# Side-chain substitutions in a minibinder against an Okeania restriction endonuclease

The surface that the binder covers is a largely helical patch on a restriction endonuclease from an unclassified Okeania, where nonpolar side chains lie among acidic and basic ones. The target sequence may represent a single domain of the enzyme, and its partner is a 63-residue minibinder with three helices. All structures and binding outcomes described here are computed rather than measured.

Target sequence: MSENQELHREKNLAYYCQRFTELKTSKRLGPNAEYKPILILSVIDLIAQGFIENNQIAASEQLIDTFNKHWDILSSGTYQGKDNLHLPFFYLQSEGFWHIESKNNSLKQPSSVKKLKEVVEYASLDPELFELLQDKNYRKELIDVLIATWFSANQKILKNF

Starting binder: DPEMSKIIKIIEILLIYYLDGEDKRAFDRILRAYRSADTPEARAEAERELRRLARELKREERQ

Each round makes one substitution in the baseline, the best binder so far, and compares the result with it.

## Round 1: I7V

The I7V substitution ranks about level with the starting design, which remains the baseline. Ile7, in the binder's first helix, rests against target Phe161. The valine variant cannot be placed reliably, so it is unclear whether that contact survives.

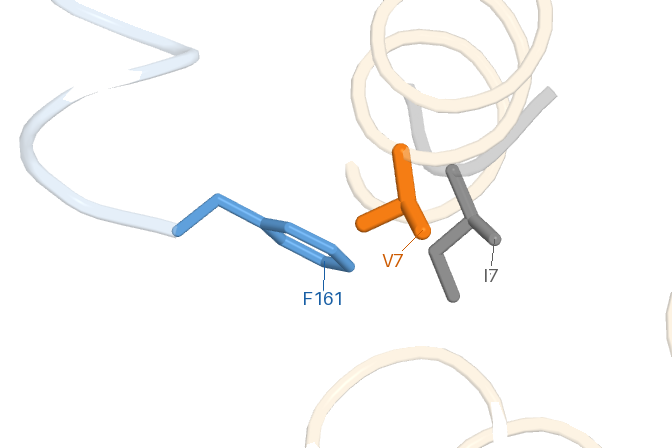
I7V beside target Phe161, with the old side chain in gray, the new one in orange and target residues in blue. Here and below, any dashes link polar atoms that lie close in one sampled model; the text follows the consensus of the predictions, so the two can differ.

## Round 2: K24R

With K24R, the design is predicted to bind better and becomes the baseline. In the binder's second helix, arginine keeps the salt bridge that lysine makes to target Asp45, although it lies near the like charge of target Lys69. Its broader guanidinium group may engage the carboxylate well enough to outweigh that repulsion.

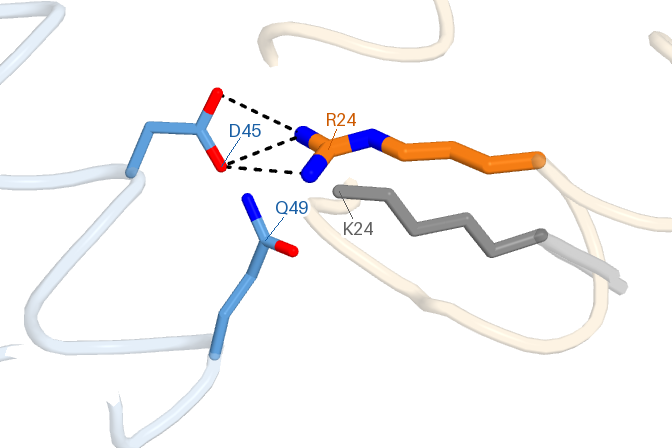
K24R with target Asp45 and Gln49.

## Round 3: K58E

K58E lowers predicted affinity and is set aside. Lys58, in the binder's third helix, donates a hydrogen bond to the backbone of target Leu158 and lies against target Phe161. A glutamate side chain cannot donate that bond, a plausible cost, though the variant's placement is uncertain.

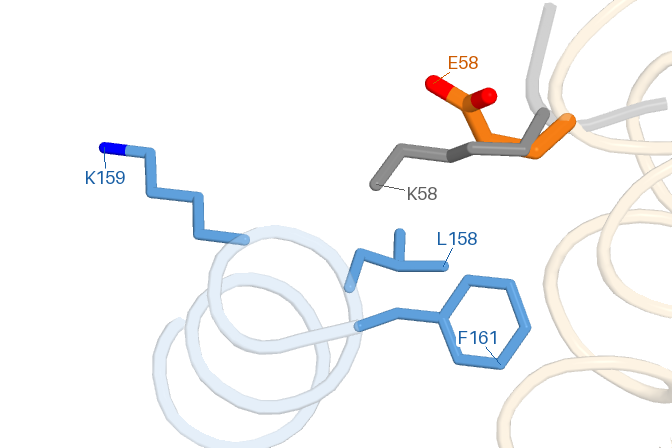
K58E near target Leu158, Lys159 and Phe161.

## Round 4: D28E

The D28E variant ranks worse, leaving the baseline unchanged. Neither acid makes a lasting target contact from this position in the second helix. Elsewhere, binder Asp20 gains a salt bridge to target Lys136, while binder Lys9 loses its hydrogen bond to the backbone of target Ile73. These indirect changes do not clearly explain the result.

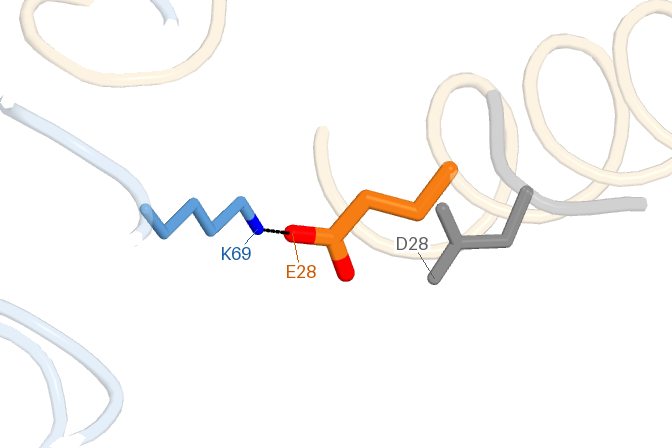
D28E and target Lys69.

## Round 5: L14D

L14D is predicted to bind far worse and is discarded. Leu14, in the binder's first helix, makes a nonpolar contact with target Leu158. No dependable arrangement emerges for the variant, but a short, charged side chain is probably costly beside that hydrophobic partner, and aspartate also tends to weaken helices.

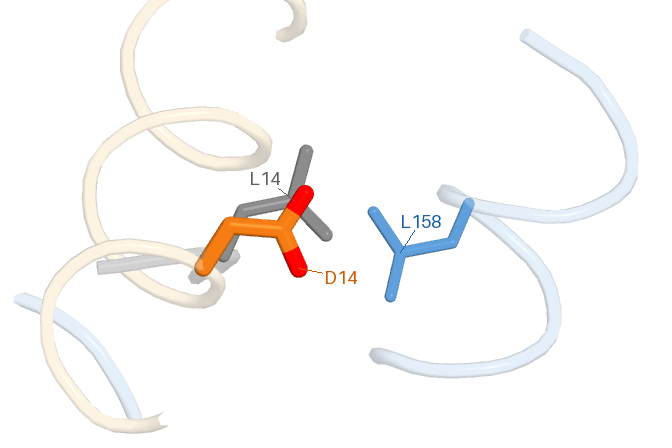
L14D beside target Leu158.

## Round 6: R24L

Predicted affinity falls with R24L, so arginine stays. Leucine touches target Gln49 and removes the like-charge pairing with target Lys69, but gives up the salt bridge to target Asp45. Since lysine and arginine both form that bridge, it appears to be the more valuable interaction here.

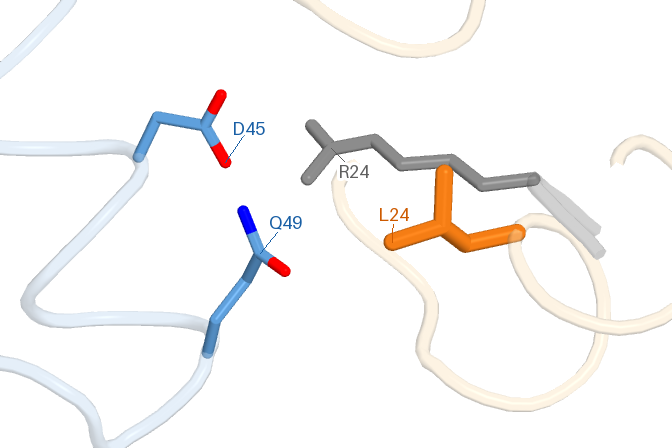
R24L with target Asp45 and Gln49.

## Round 7: Y17R

Y17R ranks better and is carried forward. In the baseline, Tyr17 at the end of the binder's first helix lies against target Ile143, Asp144, Ile147 and Leu158. Arginine retains the Ile147 contact and forms a salt bridge with Asp144. That charge pair seems to compensate for both the reduced nonpolar contact and the nearby positive charge of target Lys140.

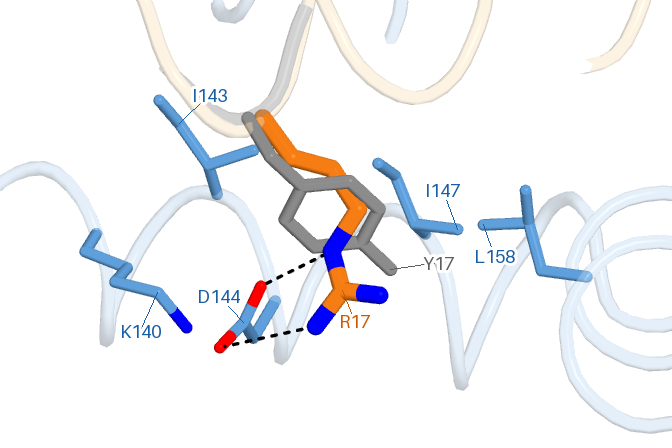
Y17R among target Lys140, Ile143, Asp144, Ile147 and Leu158.

## Round 8: L14M

L14M leaves predicted affinity about the same, and the baseline keeps leucine. Methionine meets target Leu158 just as leucine does. Set beside the aspartate result, this suggests that the position needs hydrophobic character more than one exact shape.

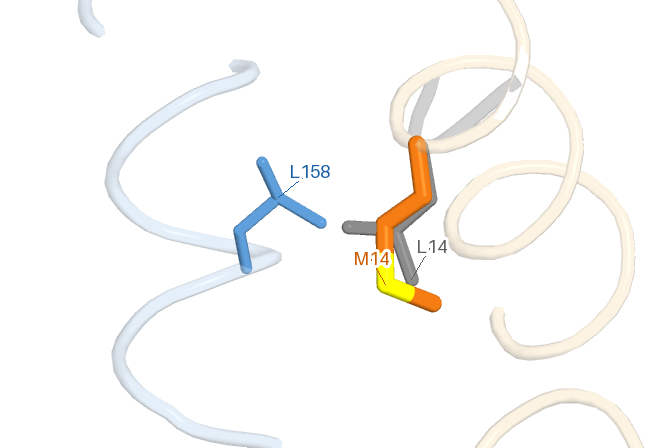
L14M beside target Leu158.

## Round 9: I16N

The I16N design is predicted to bind worse and is dropped. Ile16, in the binder's first helix, sits against target His70, Ile73 and Leu74, whereas asparagine only grazes the surface. Binder Ile8 and Glu12 gain contacts, but binder Lys9 loses its bond to the target backbone and binder Ile13 leaves target Leu158. A small polar amide probably fills this largely nonpolar site poorly.

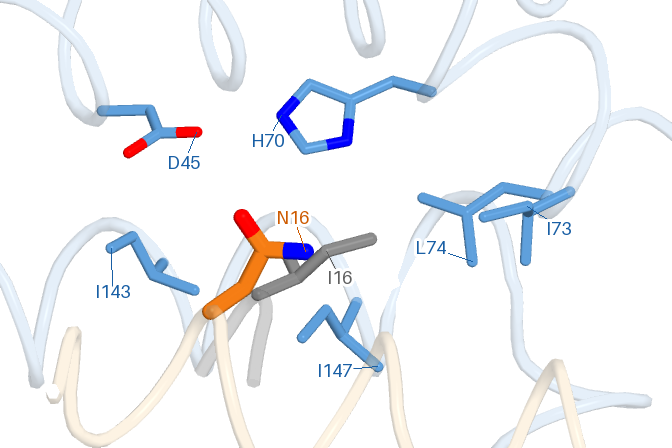
I16N with target Asp45, His70, Ile73, Leu74 and Ile143.

## Round 10: I10N

I10N ranks worse than the baseline and is not retained. From the first helix, binder Ile10 reaches target Ile157, Leu158 and Phe161, while asparagine reaches only Phe161. The penalty could come from the lost contacts or from placing a polar group in hydrophobic surroundings.

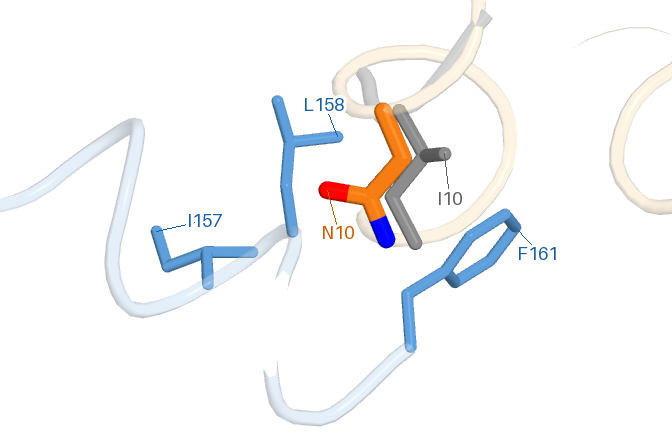
I10N facing target Ile157, Leu158 and Phe161.

## Round 11: I13V

The ranking is essentially unchanged by I13V, so isoleucine remains. Both side chains contact target Asn154 and Leu158 from the binder's first helix. Valine is shorter by one carbon but still branched and nonpolar, which apparently suffices.

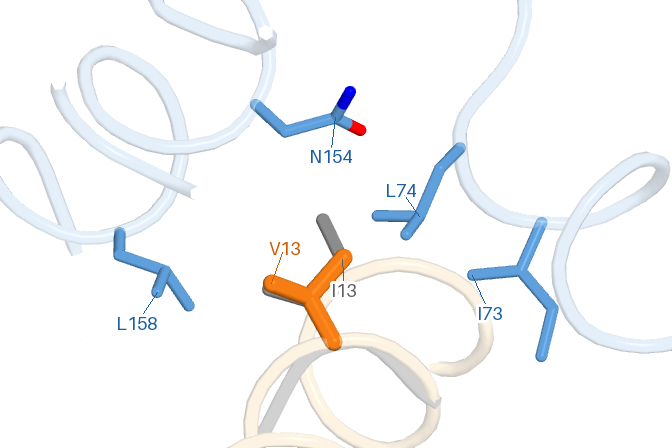
I13V with target Ile73, Leu74, Asn154 and Leu158.

## Round 12: L19P

L19P raises predicted affinity and enters the baseline. Leu19, in the loop after the binder's first helix, touches target Ile44, Asp45, Ala48 and Ile143, and proline keeps all but Ile44. The contacts alone do not explain the gain. Proline restricts the backbone and may hold the loop in a shape suited to this surface.

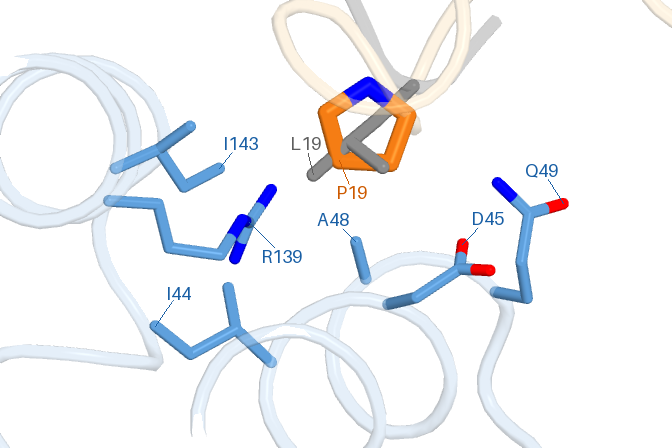
L19P near target Ile44, Asp45, Ala48 and Ile143.

## Round 13: I16E

I16E ranks far worse and is rejected. Binder Ile16 now contacts target Leu41, His70, Ile73 and Leu74. Glutamate keeps Leu41 and His70, even hydrogen bonding to the histidine, but loses the others and brings negative charge close to target Asp45. Binder Pro19 also parts from target Asp45 and Ile143. Repulsion and the cost of burying a charge likely outweigh new contacts from binder Lys6, Ile8 and Glu12.

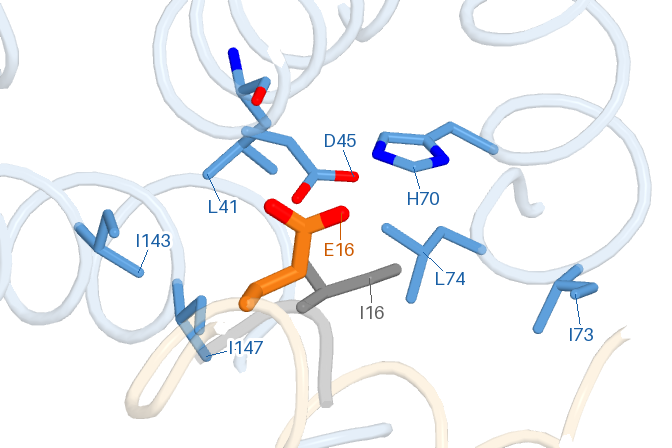
I16E among target Leu41, Asp45, His70, Ile73 and Leu74.

## Round 14: I10A

With I10A, the design is predicted to bind about as well as the baseline, which stands. Alanine keeps target Phe161 but loses target Ile157 and Leu158, while binder Ile13 picks up the Ile157 contact. Asparagine loses the same partners and ranks worse, so its polarity or weaker helix preference is a likelier cause than its size.

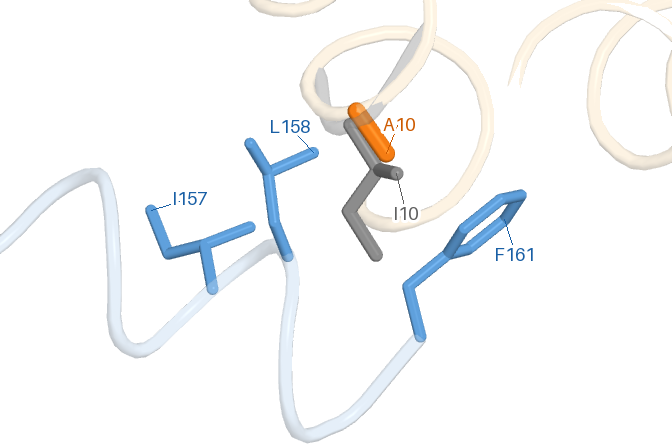
I10A facing target Ile157, Leu158 and Phe161.

## Round 15: P19S

Predicted affinity is lower for P19S, and proline is kept. The proline ring fits against target Asp45, Ala48 and Ile143, which serine only brushes, although binder Arg17 gains contact with target Ile147. Serine presumably offers neither the nonpolar surface of leucine and proline nor the rigidity of the ring.

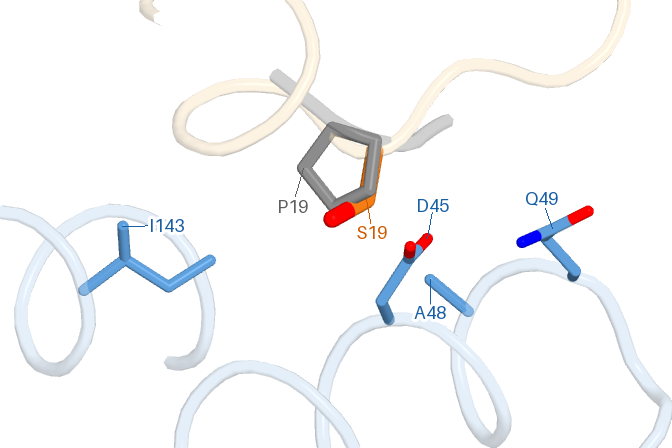
P19S near target Asp45, Ala48, Gln49 and Ile143.

## Round 16: R17K

R17K is predicted to bind better, giving a new baseline. Lysine preserves arginine's salt bridge to target Asp144 and its contact with target Leu158. It no longer touches target Ile143, but it also avoids the close approach to target Lys140. Relief of that repulsion may account for the improvement.

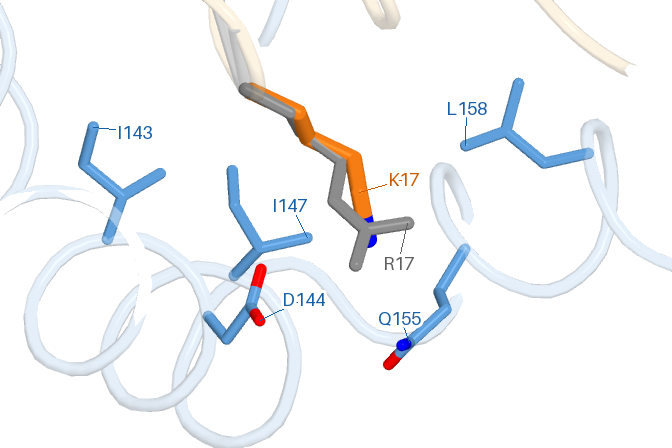
R17K with target Ile143, Asp144, Ile147, Gln155 and Leu158.

## Round 17: E61L

The E61L substitution ranks worse and is not adopted. Neither side chain consistently reaches the target from this third-helix position. Binder Asp20 loses its contacts with target Lys136 and Arg139, while binder Ile13 and Lys58 gain interactions with target Ile157 and Phe161, respectively. The cause appears indirect and remains unresolved.

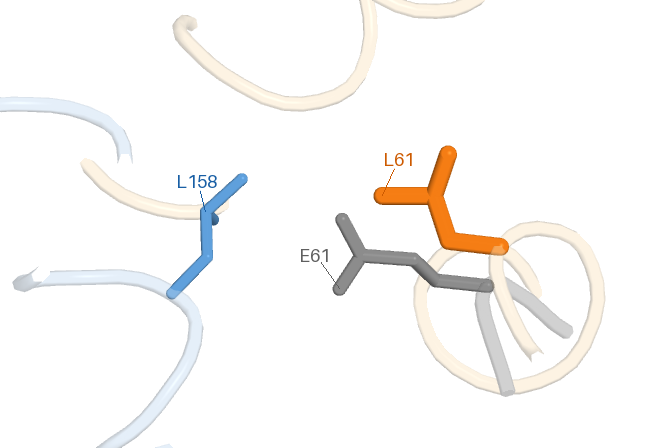
E61L and target Leu158.

## Round 18: D20Q

D20Q makes little difference to the ranking, so aspartate stays. In the binder's loop, Asp20 touches target Lys136 and forms a salt bridge with target Arg139, whereas glutamine has no persistent partner. The binder shifts, gaining contacts through its Lys6, Ile8 and Lys9 and losing some through its Ile13 and Ile16. The bridge may be dispensable, or the shift may offset its loss.

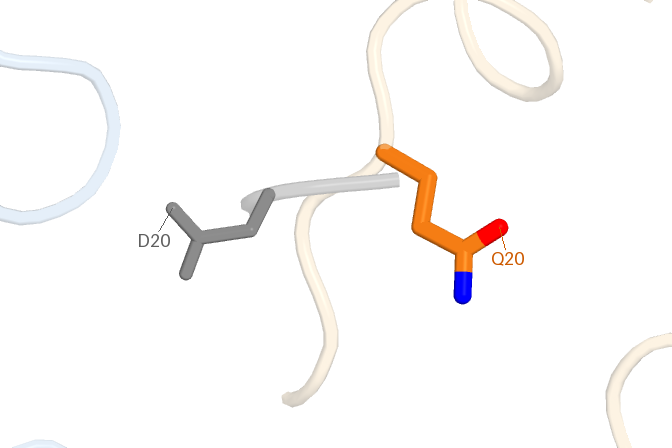
D20Q, with the old binder superimposed on the new pose.

## Round 19: K17Q

K17Q gives lower predicted affinity, and lysine is retained. Glutamine lies against target Ile147 but loses the salt bridge to target Asp144 and the contact with target Leu158. Together with the tyrosine and arginine results, this points to a preference for positive charge at binder position 17.

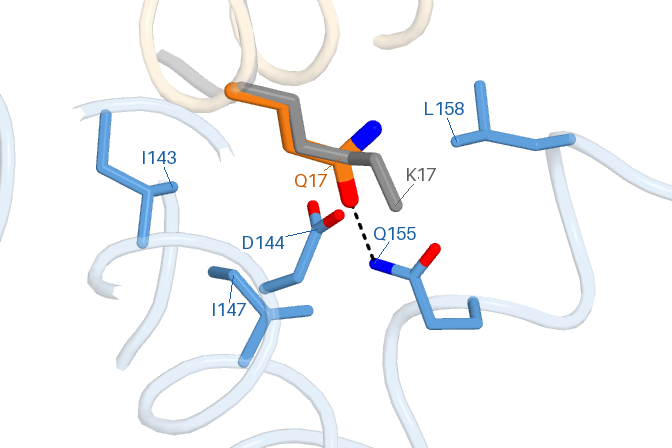
K17Q with target Ile143, Asp144, Ile147, Gln155 and Leu158.

## The combined substitutions: Y17K, L19P and K24R

The best design is the baseline established in round 16, which carries K24R, L19P and Y17K, the last reached by way of arginine. It ranks far better than the starting binder, and its interface is predicted with confidence.

Final binder: DPEMSKIIKIIEILLIKYPDGEDRRAFDRILRAYRSADTPEARAEAERELRRLARELKREERQ

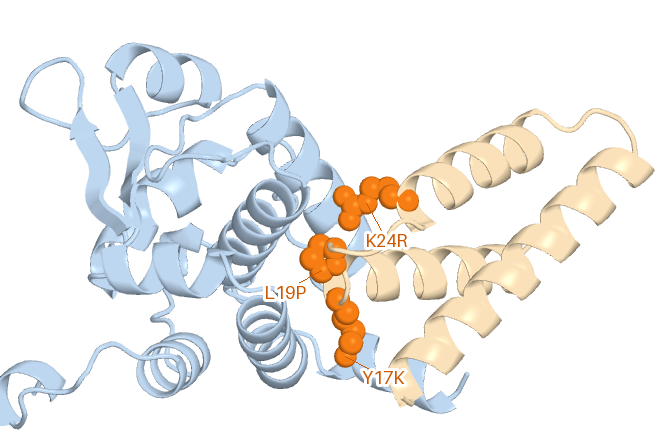
The final complex, with the target in pale blue, the binder in pale orange and side chains that differ from the start as orange spheres.

## What this target wants from a binder

The predictions favor a nonpolar face on the binder's first helix. Binder Ile16 covers target Leu41, His70, Ile73 and Leu74, while leucine or methionine at binder position 14 meets target Leu158. Size seems less important at binder positions 7, 10 and 13, which individually tolerate valine, alanine and valine, respectively, although the placement of the first variant is uncertain.

Around that face, the predictions favor positive side chains paired with the target's acids. Lysine does best of those tried at binder position 17, opposite target Asp144, and arginine at binder position 24, opposite target Asp45. Between them, proline is preferred at loop position 19, against target Asp45, Ala48 and Ile143.

The largest predicted losses come from acidic residues at binder positions 14 and 16. The predictions also disfavor asparagine at 10 or 16, serine at 19, glutamate at 58 and removal of the positive charge at 17 or 24. Even binder positions 28 and 61, which have no lasting target contact, cannot be assumed free to change.